# Substitutions in a nanobody against an alphaproteobacterial aldolase

The target is an aldolase from Alphaproteobacteria, possibly just one domain of it: MADTFKEKGKGEEQKYNLSQELLFKANSRRNKLLGLWLSEQHFGLQGAAAQEYANELVMIDLDAPGIENVIEKIMLDVEKRACKLSEQLLREKIAELQKVAENQVKNEE

The starting nanobody, with both chains numbered sequentially: QVQLQESGGGLVQAGGSLRLSCAASGSIFSNTIMGWYRQAPGKQRELVAVIMSSSTIYADSVKGRFTISRDNAKNTVYLQMDSLRPEDTAVYYCNALVLSDGIEQYWGQGTQVTVSS

This is the structural model for those sequences.
């Protein structure tokens, strides 16, 4: 009886920890994909410069998790580069790339 | 695979300084975000500072007191901690986030920093 409860609790804790690890990987992957998309479609960045921008978006999410900080960073970059990308279109792309990233991480496991 | 080895922790009085080192073995340093996180008893692990070739990020609580740097020739990242406070007491973990085709995260074993009042 007690062993069953302990084993059940361990199973749920392991499932929770795996879920958090997958979410971290998916969010980091989404930010990478987003940065590469922005580089190609809006910022005219290629090669190492595109990778560096994408990695910077991953880095921003490490400090203050949450999509709003990533969006704020991107919208400032859009302004600095005089690009025509609306926040609405950006949010739509983020939602699309979230699904892509989640599937990629799931298939790697 | 990346292996991380921290050193430089210890006991220090408030107002003192310590320098943490994290030696990385294995592969790619150019596509890697390196940094330091810390975990105090009863608290969640929190970012302290991270560095990538072109930028650094610091937690607000350590800005102006801590400096992250790296020596690519030695594959080593440093955290210079000045003006230490008792609230800086924690286990400090080195972290590497490798951003190649996948996203791979590696942690060191941690080094204890204790700041006495």
């Amino acid at each position: 009886m007690a062993d069953t409860f302990k084993e059940k609790g361990k199973g749920e804790e392991q499932k929770y920890n795996l879920s958090q690890e997958l979410l971290f990987k998916a969010n980091s992957r989404r930010n990478k994909l987003l940065g590469l998309w922005l580089s190609e479609q809006h910022f005219g960045l290629q090669g190492a410069a595109a990778q560096e921008y994408a990695n910077e978006l991953v880095m921003i999410d490490l400090d203050a998790p949450g999509i709003e900080n990533v969006i704020e960073k991107i919208m400032l970059d859009v302004e600095k580069r005089a690009c025509k990308l609306s926040e609405q279109l950006l949010r739509e792309k983020i939602a699309e790339l979230q699904k892509v990233a989640e599937n990629q991480v799931k298939n790697e496991e | 695979q990346v292996q991380l080895q921290e050193s430089g922790g210890g006991l220090v009085q408030a107002g003192g300084s310590l320098r943490l080192s994290c030696a990385a073995s294995g592969s790619i340093f150019s596509n890697t975000i390196m940094g330091w996180y810390r975990q105090a008893p009863g608290k969640q692990r929190e970012l302290v500072a991270v560095i990538m070739s072109s930028s650094t990020i610091y937690a607000d609580s350590v800005k102006g007191r801590f400096t992250i740097s790296r020596d690519n020739a030695k594959n080593t990242v440093y955290l210079q901690m000045d003006s230490l406070r008792p609230e800086d007491t924690a286990v400090y973990y080195c972290n590497a986030l490798v951003l190649s085709d996948g996203i791979e995260q590696y942690w060191g074993q941690g080094t204890q920093v204790t700041v006495s009042s």

All structures and binding outcomes here come from computation, not from experiments.

## Step 1: Positions 57 and 100

With arginine in place of Ile57 and aspartate in place of Ser100, predicted affinity rises. In CDR2, Ile57 lies against target Met59, Ile60 and Asp63. Arginine keeps the hydrophobic contacts and adds a salt bridge to Asp63, while binder Asn31 gains a hydrogen bond to target Asn55. Position 100 only grazes target Lys32 either way, so arginine is the likelier contributor. This variant becomes the parent sequence.

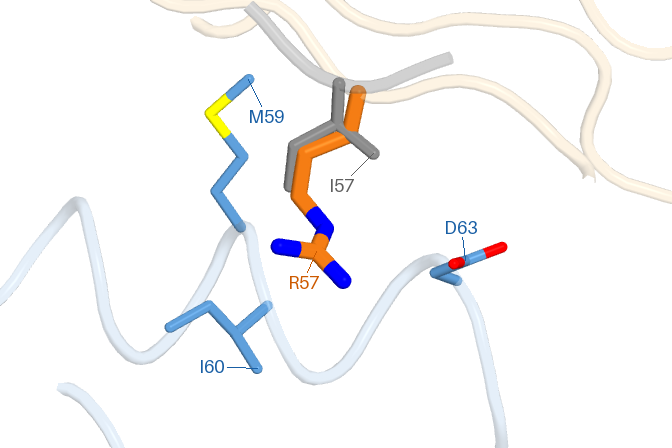
Arginine (orange) in place of Ile57 (gray), with target Met59, Ile60 and Asp63 (blue). Dashes in these pictures mark polar contacts in a single prediction; the text goes by what most predictions agree on, which may be fewer bonds.

## Step 2: Positions 51, 52 and 101

Tyrosine in place of Ile51, tryptophan in place of Met52 and glutamine in place of Asp101 make the modelled interaction much weaker. In CDR2, tryptophan extends methionine's contact with target Asn55 to Glu52, Glu56 and Met59, while the other two positions lose faint contacts. Covering more surface is evidently not enough, and the added bulk may fit poorly. The parent sequence stays.

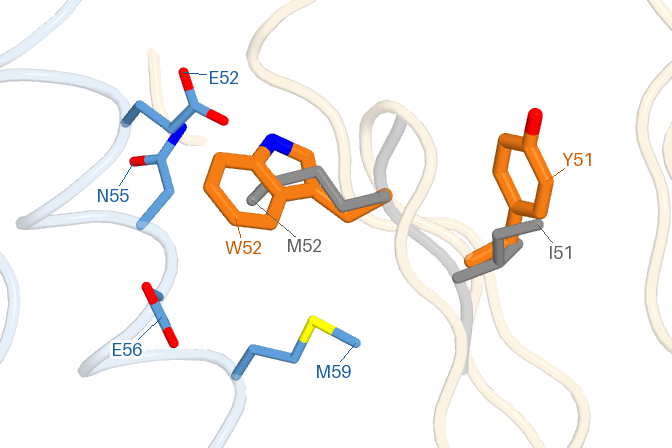
Tryptophan in place of Met52 and tyrosine in place of Ile51, with target Glu52, Asn55, Glu56 and Met59.

## Step 3: Positions 50 and 56

Phenylalanine in place of Val50, with leucine in place of Thr56, is predicted to bind far worse. Valine rests on target Met59, and the ring reaches Leu62 as well. Leu56 loses threonine's light touch on Met59. These contacts do not explain the drop, though the ring may crowd this spot. Neither substitution is kept.

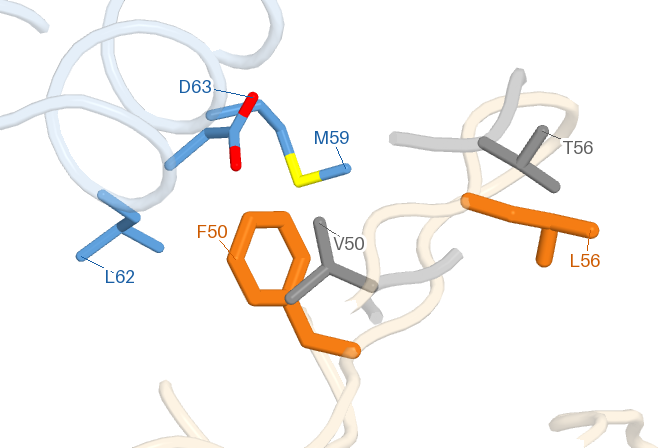
Phenylalanine in place of Val50 and leucine in place of Thr56, with target Met59, Leu62 and Asp63.

## Step 4: Positions 101 and 105

In CDR3, serine in place of Asp101 and asparagine in place of Gln105 lower predicted affinity. The shorter Asn105 still meets target Phe24, but serine gives up a marginal contact with target Arg29, and binder Ile103 loses target Ser28. Removing a negative charge near an arginine may contribute. Both are discarded.

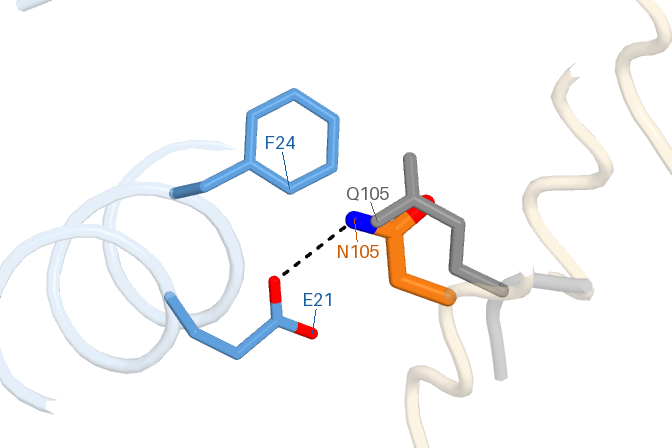
Asparagine in place of Gln105, with target Glu21 and Phe24.

## Step 5: Positions 97, 99 and 103

Phenylalanine in place of Leu97, isoleucine in place of Leu99 and valine in place of Ile103 are predicted to destabilize the complex greatly. Phe97 adds target Ser28 and Val58 to leucine's partners, Phe24 and Leu62. Ile99 keeps the backbone hydrogen bond to target Lys32 but leaves Asn55, and Val103 trades Ser28 and Arg29 for Lys25. Binder Asn31 also loses its hydrogen bond. All three CDR3 residues remain hydrophobic, which suggests that shape matters here. The parent sequence is unchanged.

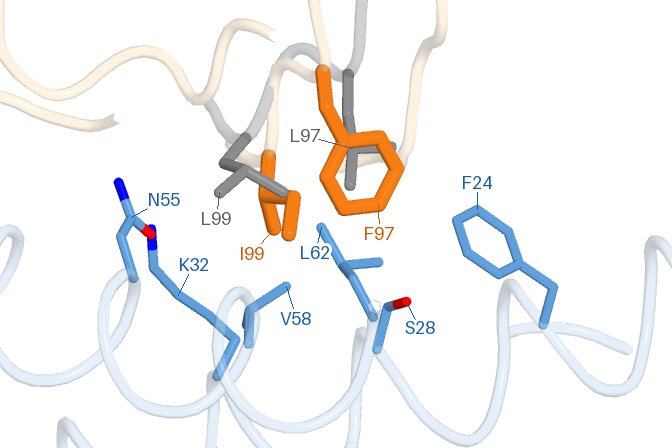
Phenylalanine in place of Leu97 and isoleucine in place of Leu99, with target Phe24, Ser28, Lys32, Asn55, Val58 and Leu62.

## Step 6: Positions 58 and 102

With phenylalanine in place of Tyr58 and leucine in place of Gly102, predicted affinity is about the same. Either ring only skims target Asp63. Leucine reaches target Glu108 where glycine brushed Arg29, and binder Asp101 gains a backbone hydrogen bond to Arg29. These apparently peripheral contacts bring no net benefit, and the pair is not carried forward.

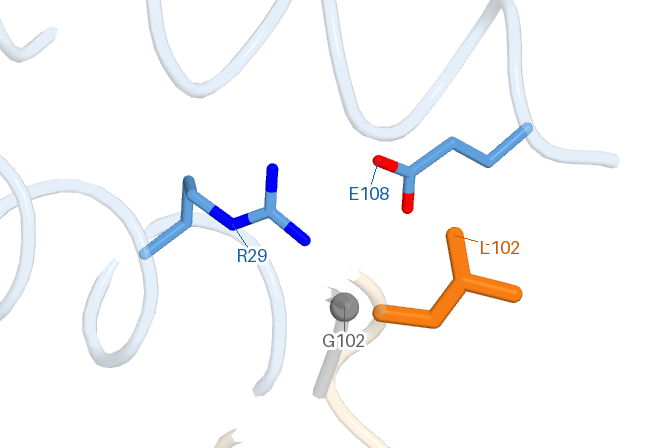
Leucine in place of Gly102, with target Arg29 and Glu108.

## Step 7: Positions 33 and 99

The variant with leucine in place of Ile33 and serine in place of Leu99 is expected to be a much weaker binder. In CDR1, Leu33 keeps target Val58 and Met59 but loses Leu62. Serine gives up the backbone bond to target Lys32 and the packing on Asn55 and Val58. The nanobody shifts, taking Arg57 off target Ile60 and Leu97 off Phe24, so the original pair may help set its orientation. Both original residues stay.

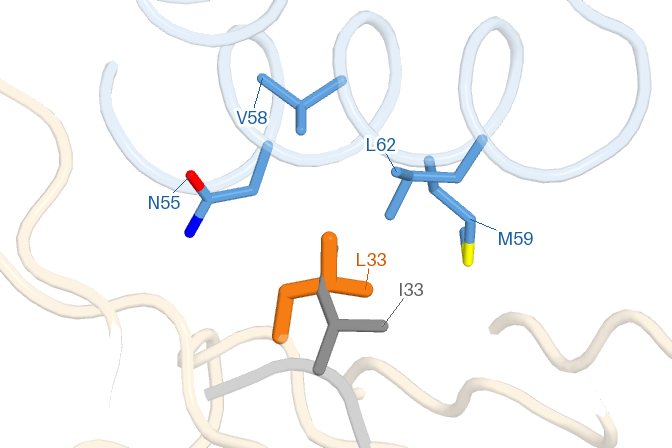
Leucine in place of Ile33, with target Asn55, Val58, Met59 and Leu62.

## Step 8: Positions 31 and 97

Glutamine in place of Asn31 and phenylalanine in place of Leu97 make predicted affinity fall sharply. The longer CDR1 amide bonds to target Lys32 instead of Asn55. Phe97 again spreads onto target Ser28 and Val58, while binder Arg57 loses its salt bridge. The ring may disturb the fit elsewhere, though it is never tested alone. The variant is dropped.

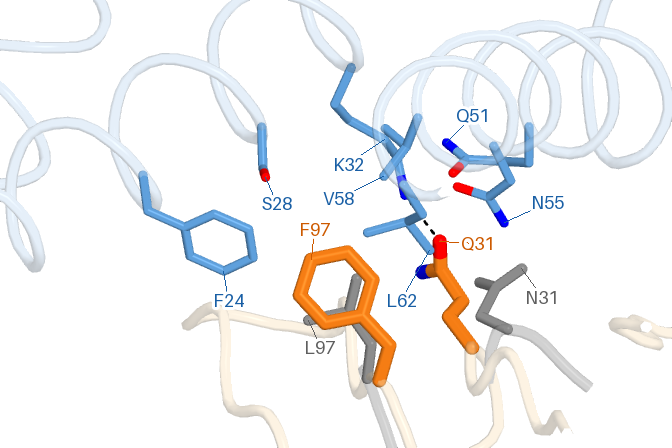
Phenylalanine in place of Leu97 and glutamine in place of Asn31, with target Phe24, Ser28, Lys32, Gln51, Asn55, Val58 and Leu62.

## Step 9: Positions 97 and 99

With methionine in place of Leu97 and aspartate in place of Leu99, the modelled interaction gets weaker. Methionine keeps target Leu62 but swaps Phe24 for Val58. Aspartate forms a salt bridge with target Lys32, at the price of leucine's backbone bond and packing. Binder Asn31, Ile33 and Ile103 each lose a contact too. The charge pair seems not to repay these losses, and both leucines remain.

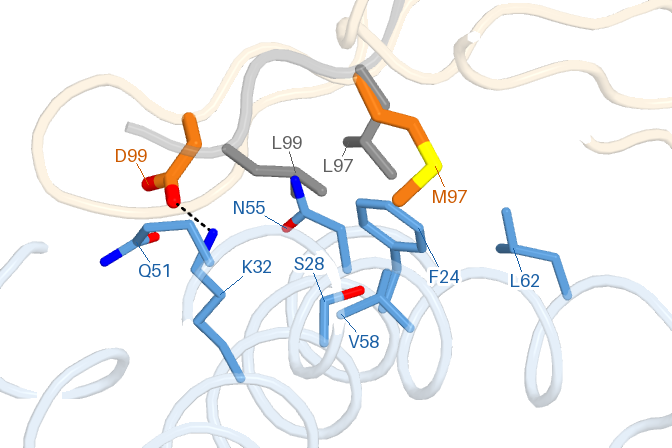
Methionine in place of Leu97 and aspartate in place of Leu99, with target Phe24, Ser28, Lys32, Gln51, Asn55, Val58 and Leu62.

## Step 10: Positions 99 and 100

Phenylalanine in place of Leu99 and glutamate in place of Asp100 are predicted to destabilize the complex severely. The ring lies against target Lys32, Asn55 and Val58, but the backbone hydrogen bond disappears. Glu100 makes no lasting contact, and binder Ile33 loses target Leu62. A bulkier residue at 99 may hold the loop out of position. Neither is adopted.

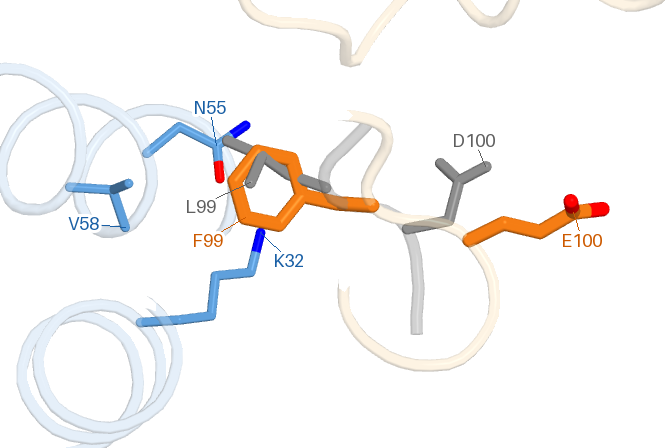
Phenylalanine in place of Leu99 and glutamate in place of Asp100, with target Lys32, Asn55 and Val58.

## Step 11: Positions 33, 99 and 103

Histidine in place of Ile33, glutamate in place of Leu99 and glutamate in place of Ile103 are predicted to bind far worse. No reliable binding arrangement emerges, so the new contacts are unknown. All three substitutions make hydrophobic interface residues polar, plausibly removing packing around target Val58, Met59 and Ser28. The parent sequence stands.

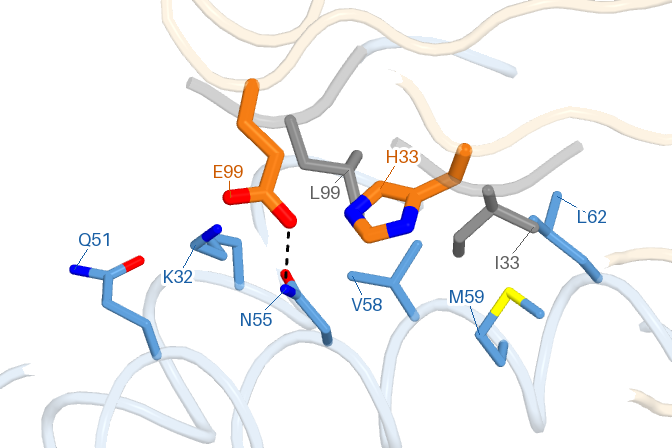
Glutamate in place of Leu99 and histidine in place of Ile33, with target Lys32, Gln51, Asn55, Val58, Met59 and Leu62.

## Step 12: Positions 99, 100 and 102

With arginine in place of Leu99, lysine in place of Asp100 and alanine in place of Gly102, predicted affinity falls steeply. The nanobody cannot be placed with confidence. In the parent sequence this stretch faces target Lys32 and Arg29, so repulsion between positive charges is a reasonable guess, as is the loss of Leu99. All three are set aside.

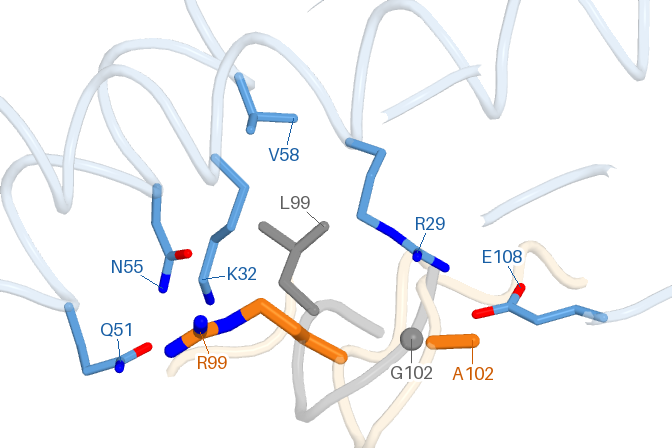
Arginine in place of Leu99 and alanine in place of Gly102, overlaid on the parent's pose, with target Arg29, Lys32, Gln51, Asn55, Val58 and Glu108.

## Step 13: Positions 53 and 55

Threonine in place of Ser53 and arginine in place of Ser55 are predicted to stabilize the complex. Binder Ser55 only brushes target Met59, whereas arginine lies along target Glu56 and forms a salt bridge with it. Thr53 comes into light contact with target Glu52, and binder Met52 now reaches Glu56. Pairing CDR2 with this acidic patch probably helps. This is the new parent sequence.

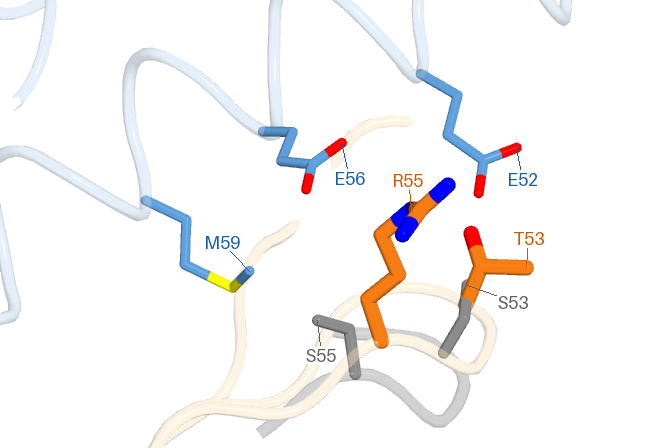
Arginine in place of Ser55 and threonine in place of Ser53, with target Glu52, Glu56 and Met59.

## Step 14: Positions 50, 97 and 99

Isoleucine in place of Val50, methionine in place of Leu97 and serine in place of Leu99 give what is expected to be a far weaker binder. Its position on the target is too uncertain to read contacts from. The parent's residues here cover target Met59, Phe24, Leu62 and Val58, so disrupted hydrophobic packing is a plausible cause. None is retained.

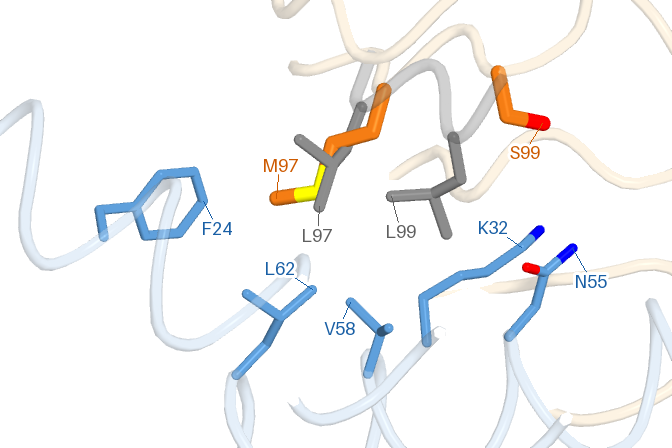
Methionine in place of Leu97 and serine in place of Leu99, overlaid on the parent's pose, with target Phe24, Lys32, Asn55, Val58 and Leu62.

## Step 15: Positions 52 and 102

With alanine in place of Met52 and serine in place of Gly102, the modelled interaction weakens. Methionine spans target Glu52, Asn55, Glu56 and Met59, while alanine touches only Met59. Binder Leu99 also loses target Asn55, and position 102 keeps its faint contacts. In this setting, nothing appears to make up for the lost packing. The parent sequence is kept.

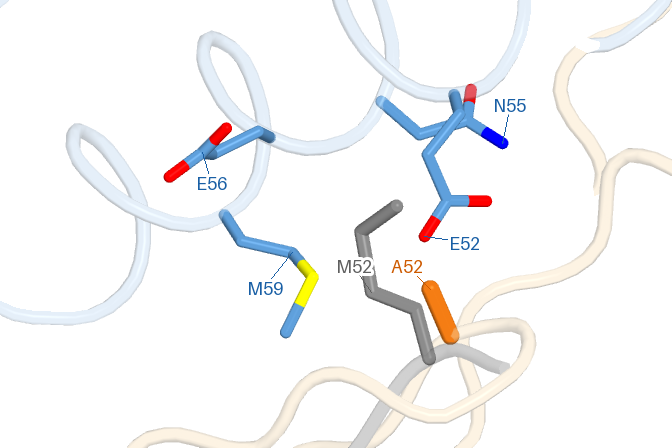
Alanine in place of Met52, with target Glu52, Asn55, Glu56 and Met59.

## Step 16: Positions 31, 33 and 58

Histidine in place of Asn31, valine in place of Ile33 and arginine in place of Tyr58 sharply reduce predicted affinity. Histidine loses the hydrogen bond to target Asn55. The shorter valine leaves target Val58 and Met59 and only grazes Leu62, while Arg58 finds no steady partner. Loosening the grip of CDR1 probably accounts for much of the drop. The variant is rejected.

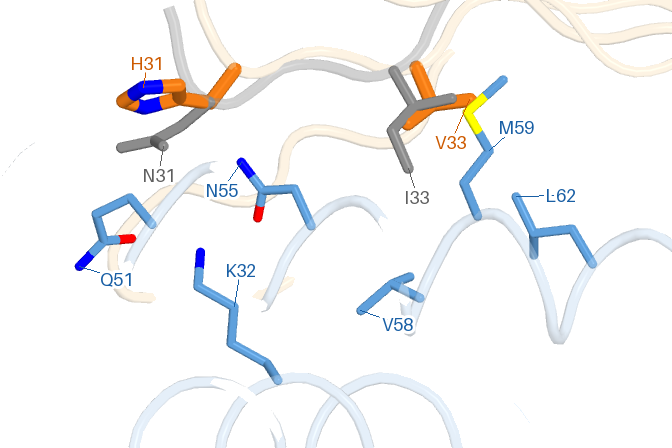
Valine in place of Ile33 and histidine in place of Asn31, with target Lys32, Gln51, Asn55, Val58, Met59 and Leu62.

## Step 17: Positions 52, 55 and 98

With alanine in place of Met52, serine in place of Arg55 and glycine in place of Val98, the modelled interaction gets stronger. The salt bridge to target Glu56 goes, but the restored serine hydrogen-bonds to both Glu52 and Glu56, and the backbone of binder Thr53 also bonds to Glu52. Ala52 contacts target Asn55 and Met59. Binder Leu99 loses its packing, and Ile33 trades target Leu62 for Asn55.

Alanine is also part of the predicted loss in step 15, so context seems to matter. Small residues at both 52 and 55 may let CDR2 settle closer to the helix. Position 98 has no steady target contact before or after, but glycine could act through loop shape. All three are carried forward.

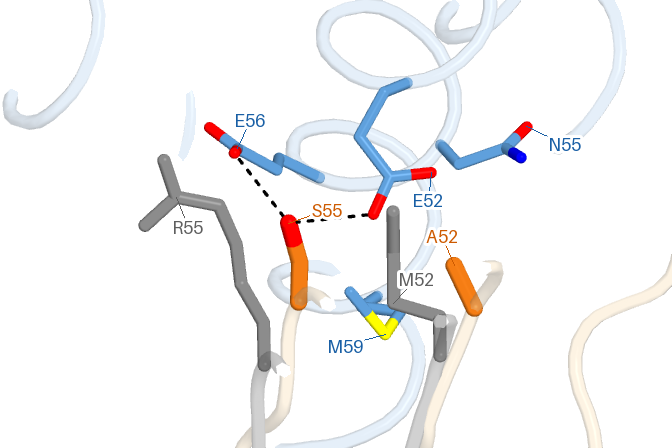
Serine in place of Arg55 and alanine in place of Met52, with target Glu52, Asn55, Glu56 and Met59.

## The resulting design

The best design comes from step 17: QVQLQESGGGLVQAGGSLRLSCAASGSIFSNTIMGWYRQAPGKQRELVAVIATSSTRYADSVKGRFTISRDNAKNTVYLQMDSLRPEDTAVYYCNALGLDDGIEQYWGQGTQVTVSS

It differs from the start by Ala52, Thr53, Arg57, Gly98 and Asp100. It is predicted to bind far better, with a confidently modelled interface.

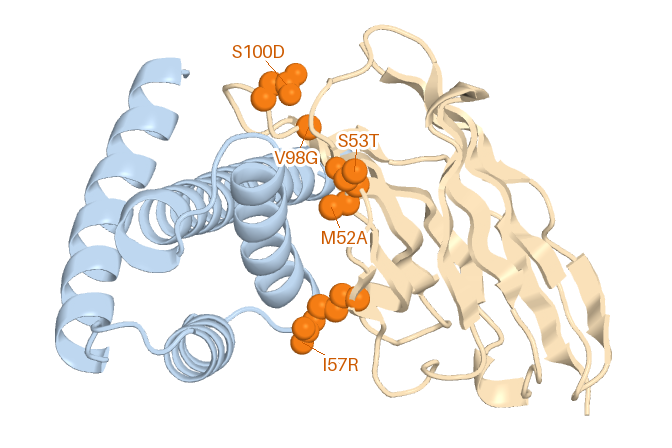
The whole final complex, with the target pale blue, the binder pale orange and side chains that differ from the start as orange spheres.

## What this target wants from a binder

The predictions favor medium-sized aliphatic side chains on the helical patch formed by target Phe24, Val58, Met59 and Leu62. Binder Ile33, Val50, Leu97 and framework Leu47 supply them, with Gln105 also against Phe24. Nearby, Ile103 lies along target Lys25, Ser28 and Arg29, and the backbones of Leu99 and Asp100 bond to Lys32. Every variant replacing Leu99 is predicted to bind worse, although each has other substitutions too.

Around that patch, the predictions favor well-placed polar partners. Binder Arg57 pairs with target Asp63, and Asn31 bonds to target Gln51 and Asn55. Target Glu52 and Glu56 are met by the compact binder stretch of Ala52, Thr53, Ser54 and Ser55, through both backbone and hydroxyl hydrogen bonds.

The predictions argue against aromatic bulk at binder positions 50, 52, 97 and 99, against reshaping Ile33 or Asn31, and against positive charge facing target Lys32 and Arg29. Since substitutions always come in groups here, these are patterns across variants, not isolated effects.